# Refining a minibinder against an ACT domain-containing protein

The surface this binder covers belongs to an ACT domain-containing protein from a Bacteroidales bacterium. It combines β-strands bearing aromatic and aliphatic side chains with neighboring loops rich in polar and acidic residues. The binder, an 83-residue miniprotein, meets it mainly with strands of its own.

Target sequence: MLHQISIFIENKPGTLHETLGIIKQENLQIVASSISDTAEYGIYRVITQDPQAAYEALKKHSLTMIMSEVLAISLVNVVGTAADTISLFTQEGLNIEYLYSFMWHQNGILIMRTNDQDKAMEIVRKHQLHCLESADLKF

Starting binder sequence: GVRFAYGNQTVLLFADDDAYLDLFSFDADTGVLSYNGEVFFNFAEFDADDFVDYIRDNYDAKIDVYEDDDGEIIIVARIYFDN

Predicted structure:
Amino acid sequence: MLHQISIFIENKPGTLHETLGIIKQENLQIVASSISDTAEYGIYRVITQDPQAAYEALKKHSLTMIMSEVLAISLVNVVGTAADTISLFTQEGLNIEYLYSFMWHQNGILIMRTNDQDKAMEIVRKHQLHCLESADLKF
Amino acid sequence: GVRFAYGNQTVLLFADDDAYLDLFSFDADTGVLSYNGEVFFNFAEFDADDFVDYIRDNYDAKIDVYEDDDGEIIIVARIYFDN
């Protein structure tokens, strides 16, 4: 699994721009990111090569954030759609809390957080899915 | 919104009118959250589950809870005071 940083951002004009400015100030390189919104706040989710160093750097700026483990599933050599891959987890009764995707070295990568990450890893093994680790995120 | 933290807990509090948020005060030394001069919740005596239960039992509210792998907890609560 990878470690993801989730940054909580109030839904007011300029708050995302301020957050992106801090990331630039700390010279952090983002491998992938996603934002999700409610009426009051958004969650800016980021994948970096060194999530602990990124977390410590960002913490200095009074950002509200957490770090979570996420599945990073390579879609390389997968015959079906991303929906077919996702179905492997939902058919086993997992609730997918969120997912997003990105391209890494020309491979589609699916990021997934579930309500039972240990069971999700069992499904990865059962279906012989390729799951990325932090060492795989070399520029 | 307003933000307060005690121990491993951080609360992001929203309301249907920002004027209600101005009535909250937080004592970070004692863990006491006050509303309009009265004790609202004591984070030194009660945990995050107790806070969520208190809000759900006493207010019309929308609550989201996020926990990281190190045990840090973020509670996002919107309280609807006007109904």
């Amino acid at each position: 699994m990878l470690h993801q940083i989730s940054i909580f951002i109030e839904n007011k004009p300029g708050t995302l721009h301020e957050t992106l400015g801090i990331i630039k100030q700390e010279n952090l390189q983002i491998v992938a990111s996603s934002i999700s919104d409610t009426a009051e706040y958004g969650i800016y989710r980021v994948i970096t090569q060194d999530p602990q160093a990124a977390y410590e750097a960002l913490k200095k700026h009074s950002l509200t954030m957490i770090m979570s483990e996420v599945l990073a599933i390579s879609l390389v050599n997968v015959v079906g759609t991303a929906a077919d891959t996702i179905s492997l987890f939902t058919q086993e009764g997992l609730n997918i809390e969120y997912l997003y995707s990105f391209m890494w070295h020309q491979n589609g990568i699916l990021i997934m957080r579930t309500n039972d990450q240990d069971k999700a890893m069992e499904i990865v093994r059962k279906h012989q899915l390729h799951c990325l680790e932090s060492a795989d995120l070399k520029f | 919104g307003v933000r307060f933290a005690y121990g491993n807990q951080t609360v992001l509090l929203f309301a249907d009118d920002d004027a209600y948020l101005d009535l909250f005060s937080f004592d970070a030394d004692t863990g006491v959250l006050s509303y309009n001069g009265e004790v609202f919740f004591n984070f030194a005596e009660f945990d995050a589950d107790d806070f969520v239960d208190y809000i759900r039992d006493n207010y019309d509210a929308k609550i989201d809870v996020y926990e990281d792998d190190d045990g840090e907890i973020i509670i996002v609560a919107r309280i609807y005071f006007d109904n």

All structures and effects described here come from a computational model and remain unverified predictions. Each design is made from, and compared with, the best one so far, called the reference. Mutations always refer to the binder.

## Strands 2, 6 and 7 and the nearby loop

The first design, T10S + D70H + E72N, is predicted to be neutral. Serine 10 only grazes target T64, as threonine did. H70 comes just within reach of target M67, and N72 of target Y55 and I66. These contacts are marginal, and the starting binder remains the reference.

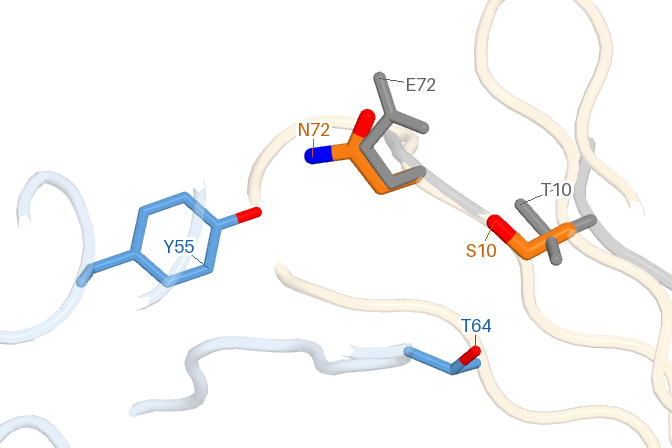
E72N and T10S near target Y55 and T64, with old side chains in gray, new ones in orange and target residues in blue. The close-ups each come from a single predicted structure, whose polar contacts are dashed; the discussion ignores those that don't recur across predictions.

With K62R + I74A, predicted binding is stronger. K62 had no steady partner, whereas R62 forms a salt bridge with target E40, replacing the one from binder R78. I74 lay against target F8, T64, M65 and I66, while alanine keeps only F8. Binder D18 also gains a salt bridge with target K12, though it nears the like-charged target E10. Less bulk at 74 may let the proteins settle closer, but either mutation could be responsible. Both enter the reference.

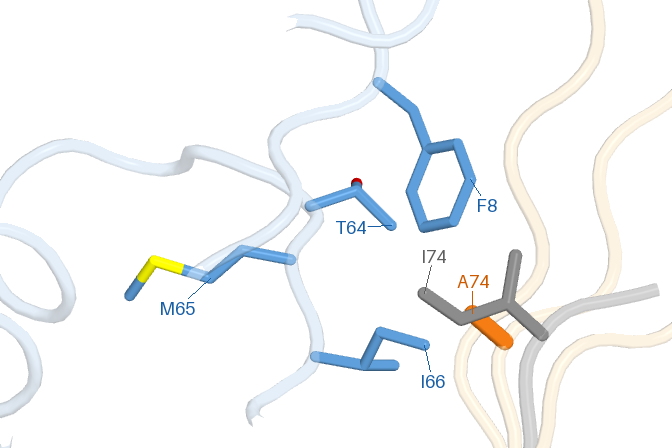
I74A with target F8, T64, M65 and I66.

E72N alone now gives a better predicted binder. The glutamate had no lasting contact, but the shorter, uncharged asparagine rests against the ring of target Y55. The pose shifts too: binder R3 gives up its hydrogen bond to target T64 for a salt bridge with target E18, a hydrogen bond to the backbone of target H61 and contact with target S62. The benefit may lie as much in this repositioning as in the local contact. N72 is kept.

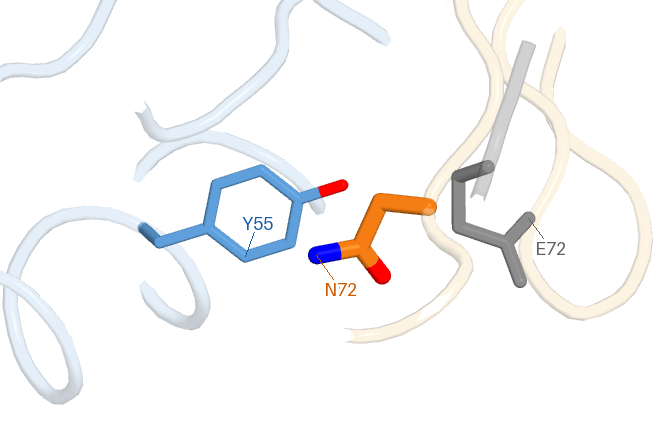
E72N beside target Y55.

Adding T10S + D70H is predicted to be beneficial. Serine loses threonine's contacts with target K59 and L63, but retains target T64 and the hydrogen bond to the backbone of target M65. H70 lies against target M67, which aspartate only brushed, and a ring plausibly suits methionine better than a carboxylate does. Both are carried forward. The mutations of the first design have thus helped once K62R + I74A is present, suggesting that their value depends on context.

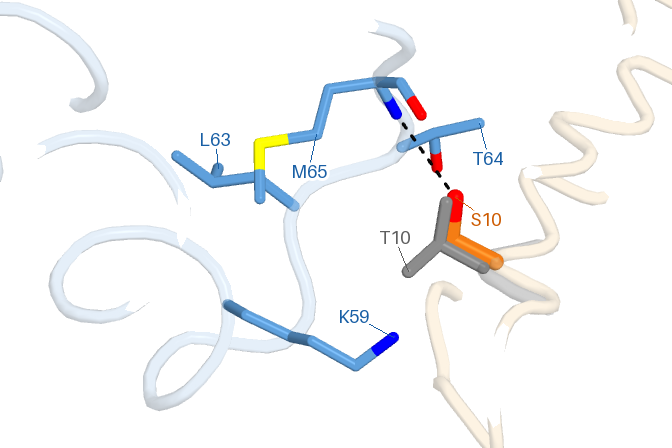
T10S with target K59, L63, T64 and M65.

## The contacts of binder positions 3 and 68

R3K + D68S makes predicted binding much weaker. Lysine preserves the salt bridge with target E18 but loses arginine's contacts with target H61, S62 and L63. D68 lay against target I66 and M67 and hydrogen-bonded to the M67 backbone, whereas serine scarcely reaches them. Both substitutions thin out the interface, so the loss cannot be assigned to one. The reference stands.

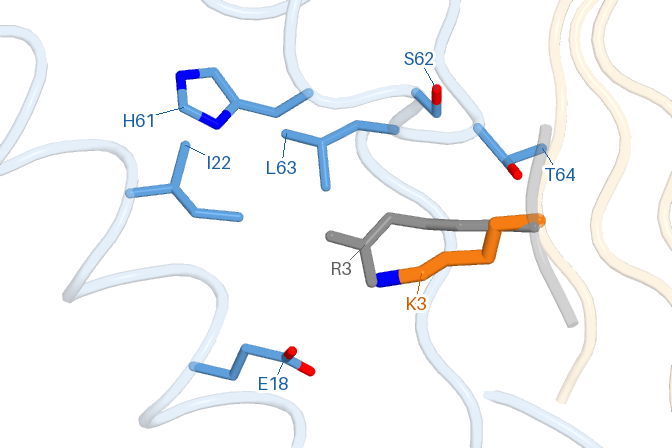
R3K with target E18, I22, H61, S62, L63 and T64.

For D68E + I73V, the predicted effect is strongly negative. Position 73 only skims target I66 with either side chain. E68 still touches target I66 but loses target M67 and its backbone hydrogen bond, and binder H70 loses that methionine too. Since the charge is unchanged, aspartate's shorter reach may be what matters, although I73V could contribute. Neither is kept.

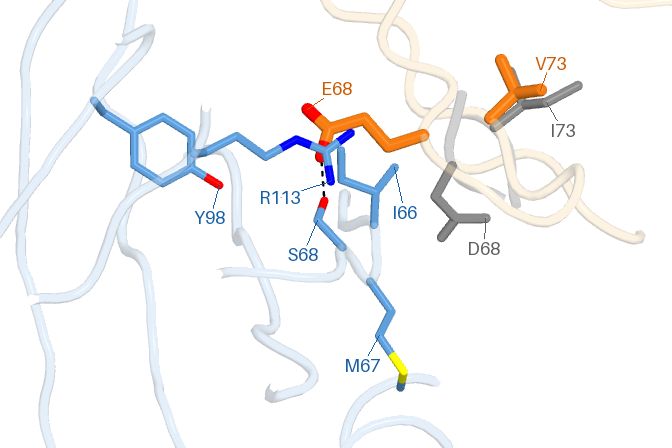
D68E and I73V with target I66, M67, S68, Y98 and R113.

## The aromatic patch around target F8 and Y41

S10T + D57E + Y66F leaves predicted binding about the same. Threonine regains target K59 and L63, and position 57, on a binder helix, has no steady target contact either way. F66 keeps the tyrosine's packing against target F8, Y41 and I66 but lacks its hydrogen bond to Y41. The reference does not change.

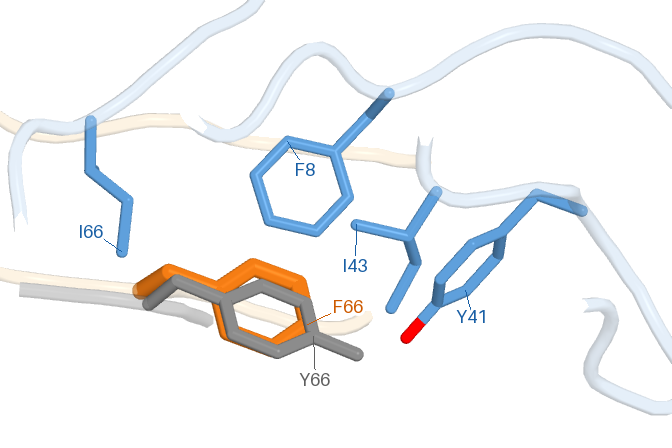
Y66F with target F8, Y41, I43 and I66, in the design that also carries S10T and D57E.

By itself, Y66F is predicted to be neutral and is not adopted. The ring meets the same target residues and only the hydrogen bond to target Y41 disappears, so the hydroxyl seems dispensable. Set beside the previous design, this also suggests that serine and threonine serve about equally at position 10.

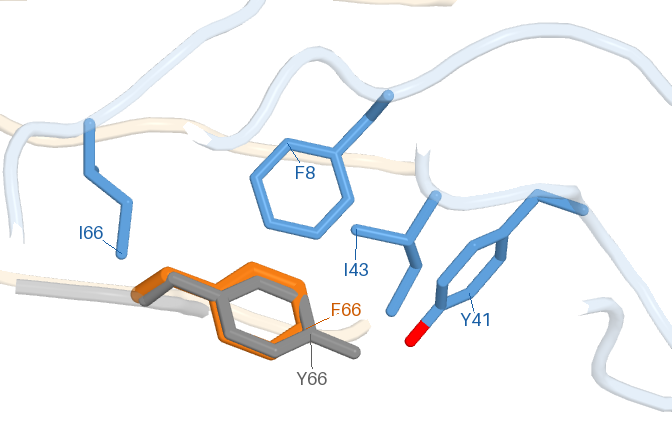
Y66F alone, with target F8, Y41, I43 and I66.

Q9V + F46D + Y66F is a better predicted binder and becomes the reference. F66 behaves as before, and binder F14 regains contact with target E40. Because Y66F alone was neutral, the gain probably involves Q9V, F46D or both, yet neither position has a steady target contact. Valine favors β-strands and aspartate suits many loops, so the binder's own fold may benefit, but the contacts do not explain the result.

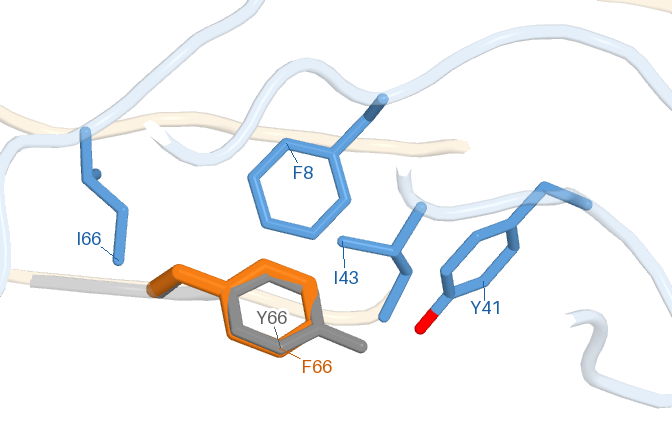
Y66F with target F8, Y41, I43 and I66, in the design that also carries Q9V and F46D.

With S10L + F66W, predicted binding falls sharply. Leucine has no hydroxyl, and the hydrogen bond from position 10 to the backbone of target M65 is lost. Tryptophan keeps target F8 and Y41, hydrogen-bonds to the latter, and trades target I66 for I43. Binder R3 also leaves target E18, H61 and S62, suggesting that one or both larger side chains displace the binder. The pair is discarded.

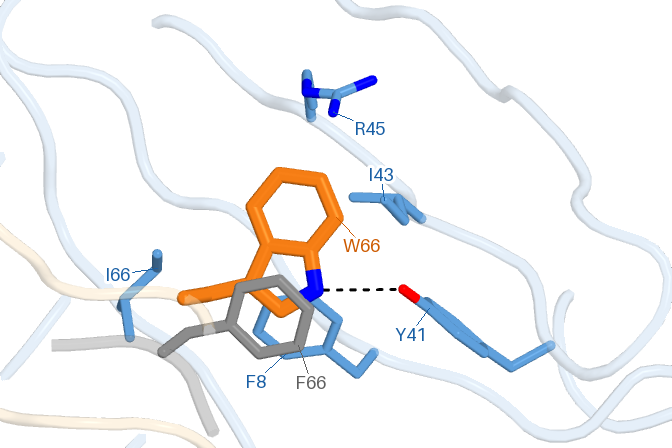
F66W with target F8, Y41, I43, R45 and I66.

## Binder strands 1 and 2 along the target's T64 loop

A5Q + V11Q yields a poorer predicted binder and is set aside. Q5 reaches target K59 as well as the S62 that alanine touched, and position 11 keeps its backbone hydrogen bond to target T64. However, binder G7 loses its backbone hydrogen bond with target K59. The longer side chain at 5 may crowd this turn, or the binder strand may miss its valine.

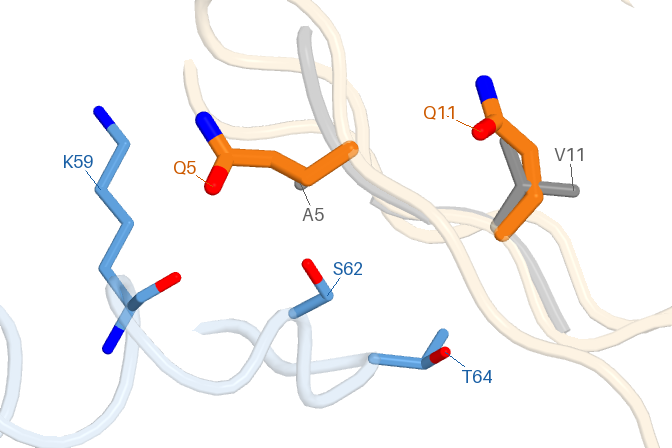
A5Q and V11Q with target K59, S62 and T64.

The single mutation L12F is predicted to be strongly deleterious. Leucine touched target I9 and T64 and made a backbone hydrogen bond to T64. Phenylalanine adds target F8 and E10 but loses that bond, while binder A5 and A74 part from target S62 and M65. The ring probably wedges the backbones apart, at a cost that extra side-chain contact cannot repay. L12 stays.

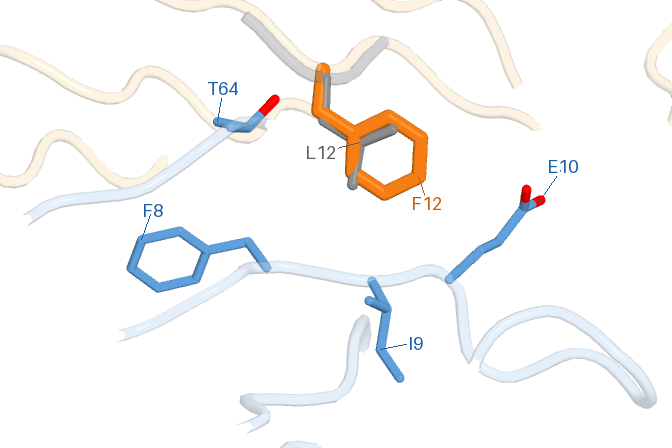
L12F with target F8, I9, E10 and T64.

## The central contact and its flanks

For D69N + A74Q, predicted binding is far weaker. D69 sat near the like-charged target E69, and A74 was tucked against target F8 and M65. The model finds no reliable placement for the mutant, so its contacts cannot be read. Removing a repulsion looks harmless, which makes a polar glutamine in a tight, nonpolar site the likelier cause, though this is untested. The reference is retained.

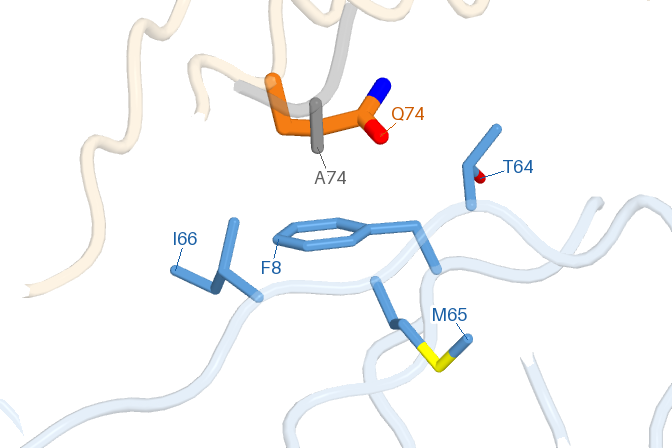
A74Q with target F8, T64, M65 and I66.

The predicted effect of R3E + L12F + R78M is also strongly negative. E3 hydrogen-bonds to target T64 but abandons arginine's partners, including target E18, which would now repel it. F12 again lacks the backbone bond to target T64, and M78 touches target E40 without arginine's salt bridge. L12F was very costly alone, so the share of the charge changes is unknown. None is kept.

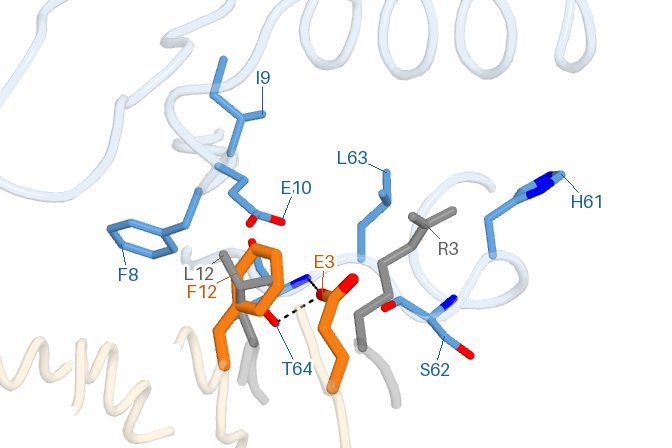
R3E and L12F with target F8, I9, E10, H61, S62, L63 and T64.

S10T + V76I + R78I is a much poorer predicted binder and is dropped. Here T10 lacks the hydrogen bond to the backbone of target M65. I76 meets target F8 and Y41 just as valine did, I78 cannot form a salt bridge with target E40, and binder R3 leaves target E18 and H61. Threonine was tolerated earlier, so added bulk at 76 or lost charge at 78 is the more plausible cause.

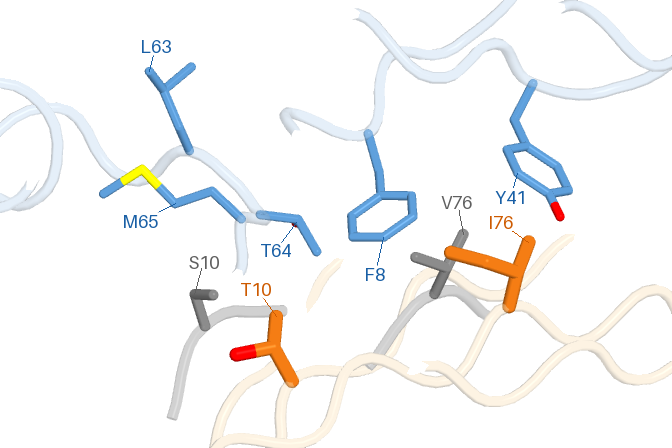
V76I and S10T with target F8, Y41, L63, T64 and M65.

A74E on its own greatly weakens predicted binding. Glutamate keeps target F8 and hydrogen-bonds to target T64, but loses alanine's contact with target M65. Binder R3 again moves away from target E18, H61 and S62. A long, charged side chain beside this nonpolar patch is probably hard to bury and appears to disturb the whole pose. A74 remains.

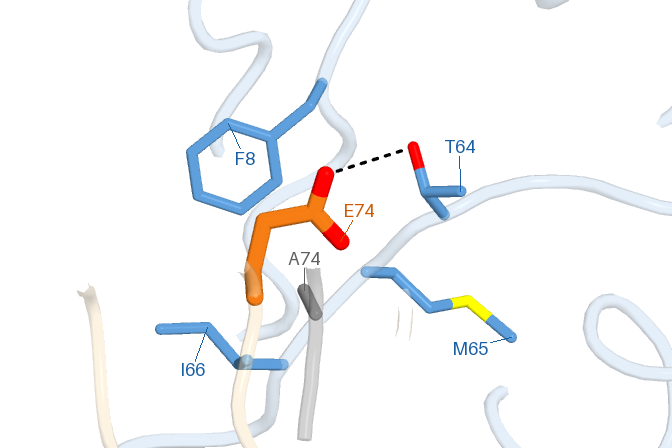
A74E with target F8, T64, M65 and I66.

F4L + D68L is predicted to be highly deleterious, and no dependable pose emerges. F4 had only a glancing contact with target S62, but may support the binder's own fold. Leucine at 68 cannot reproduce a side-chain hydrogen bond to the backbone of target M67. Either change could matter, and both are rejected.

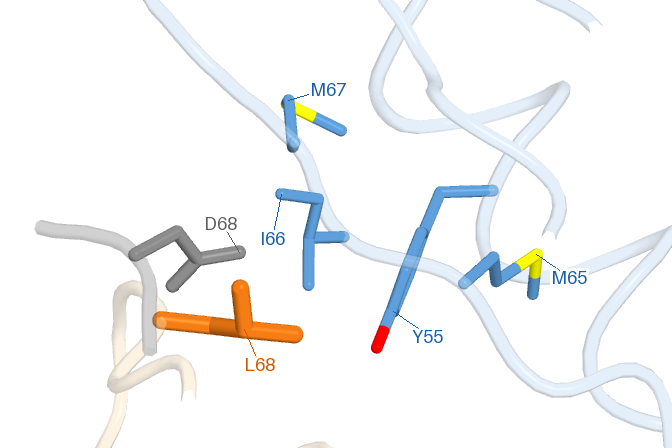
D68L with target Y55, M65, I66 and M67.

## What the target wants from a binder

The best design carries Q9V + T10S + F46D + K62R + Y66F + D70H + E72N + I74A. Its predicted binding is much stronger than that of the starting binder, and its interface is modelled with confidence.

Final binder sequence: GVRFAYGNVSVLLFADDDAYLDLFSFDADTGVLSYNGEVFFNFAEDDADDFVDYIRDNYDARIDVFEDDHGNIAIVARIYFDN

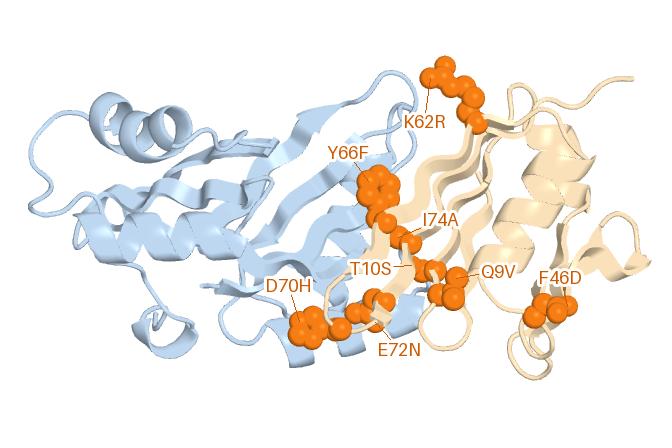
The final complex, with the target in pale blue, the binder in pale orange and side chains that differ from the start as orange spheres.

The predictions favor a close fit along target T64 and M65, with backbone hydrogen bonds from binder V11 and L12 and a small hydroxyl side chain, serine or threonine, at binder position 10. Against the patch formed by target F8, Y41, M65 and I66, they favor modest nonpolar side chains: alanine at 74, valine at 76, and phenylalanine or tyrosine at 66.

Around this core, the favored binder places R3 between target E18 and the H61 backbone, R62 and R78 by target E40, D68 and H70 at target M67, and N72 against target Y55. Of these, only N72 is tested alone. Every design that replaces R3, D68 or R78 has much weaker predicted binding, though always alongside other mutations.

The clearest things to avoid are phenylalanine at binder position 12 and glutamate at 74. More broadly, the predictions discourage extra bulk in the center of the interface: a new side-chain contact is a poor trade if it costs backbone hydrogen bonds or pulls binder R3 from its site.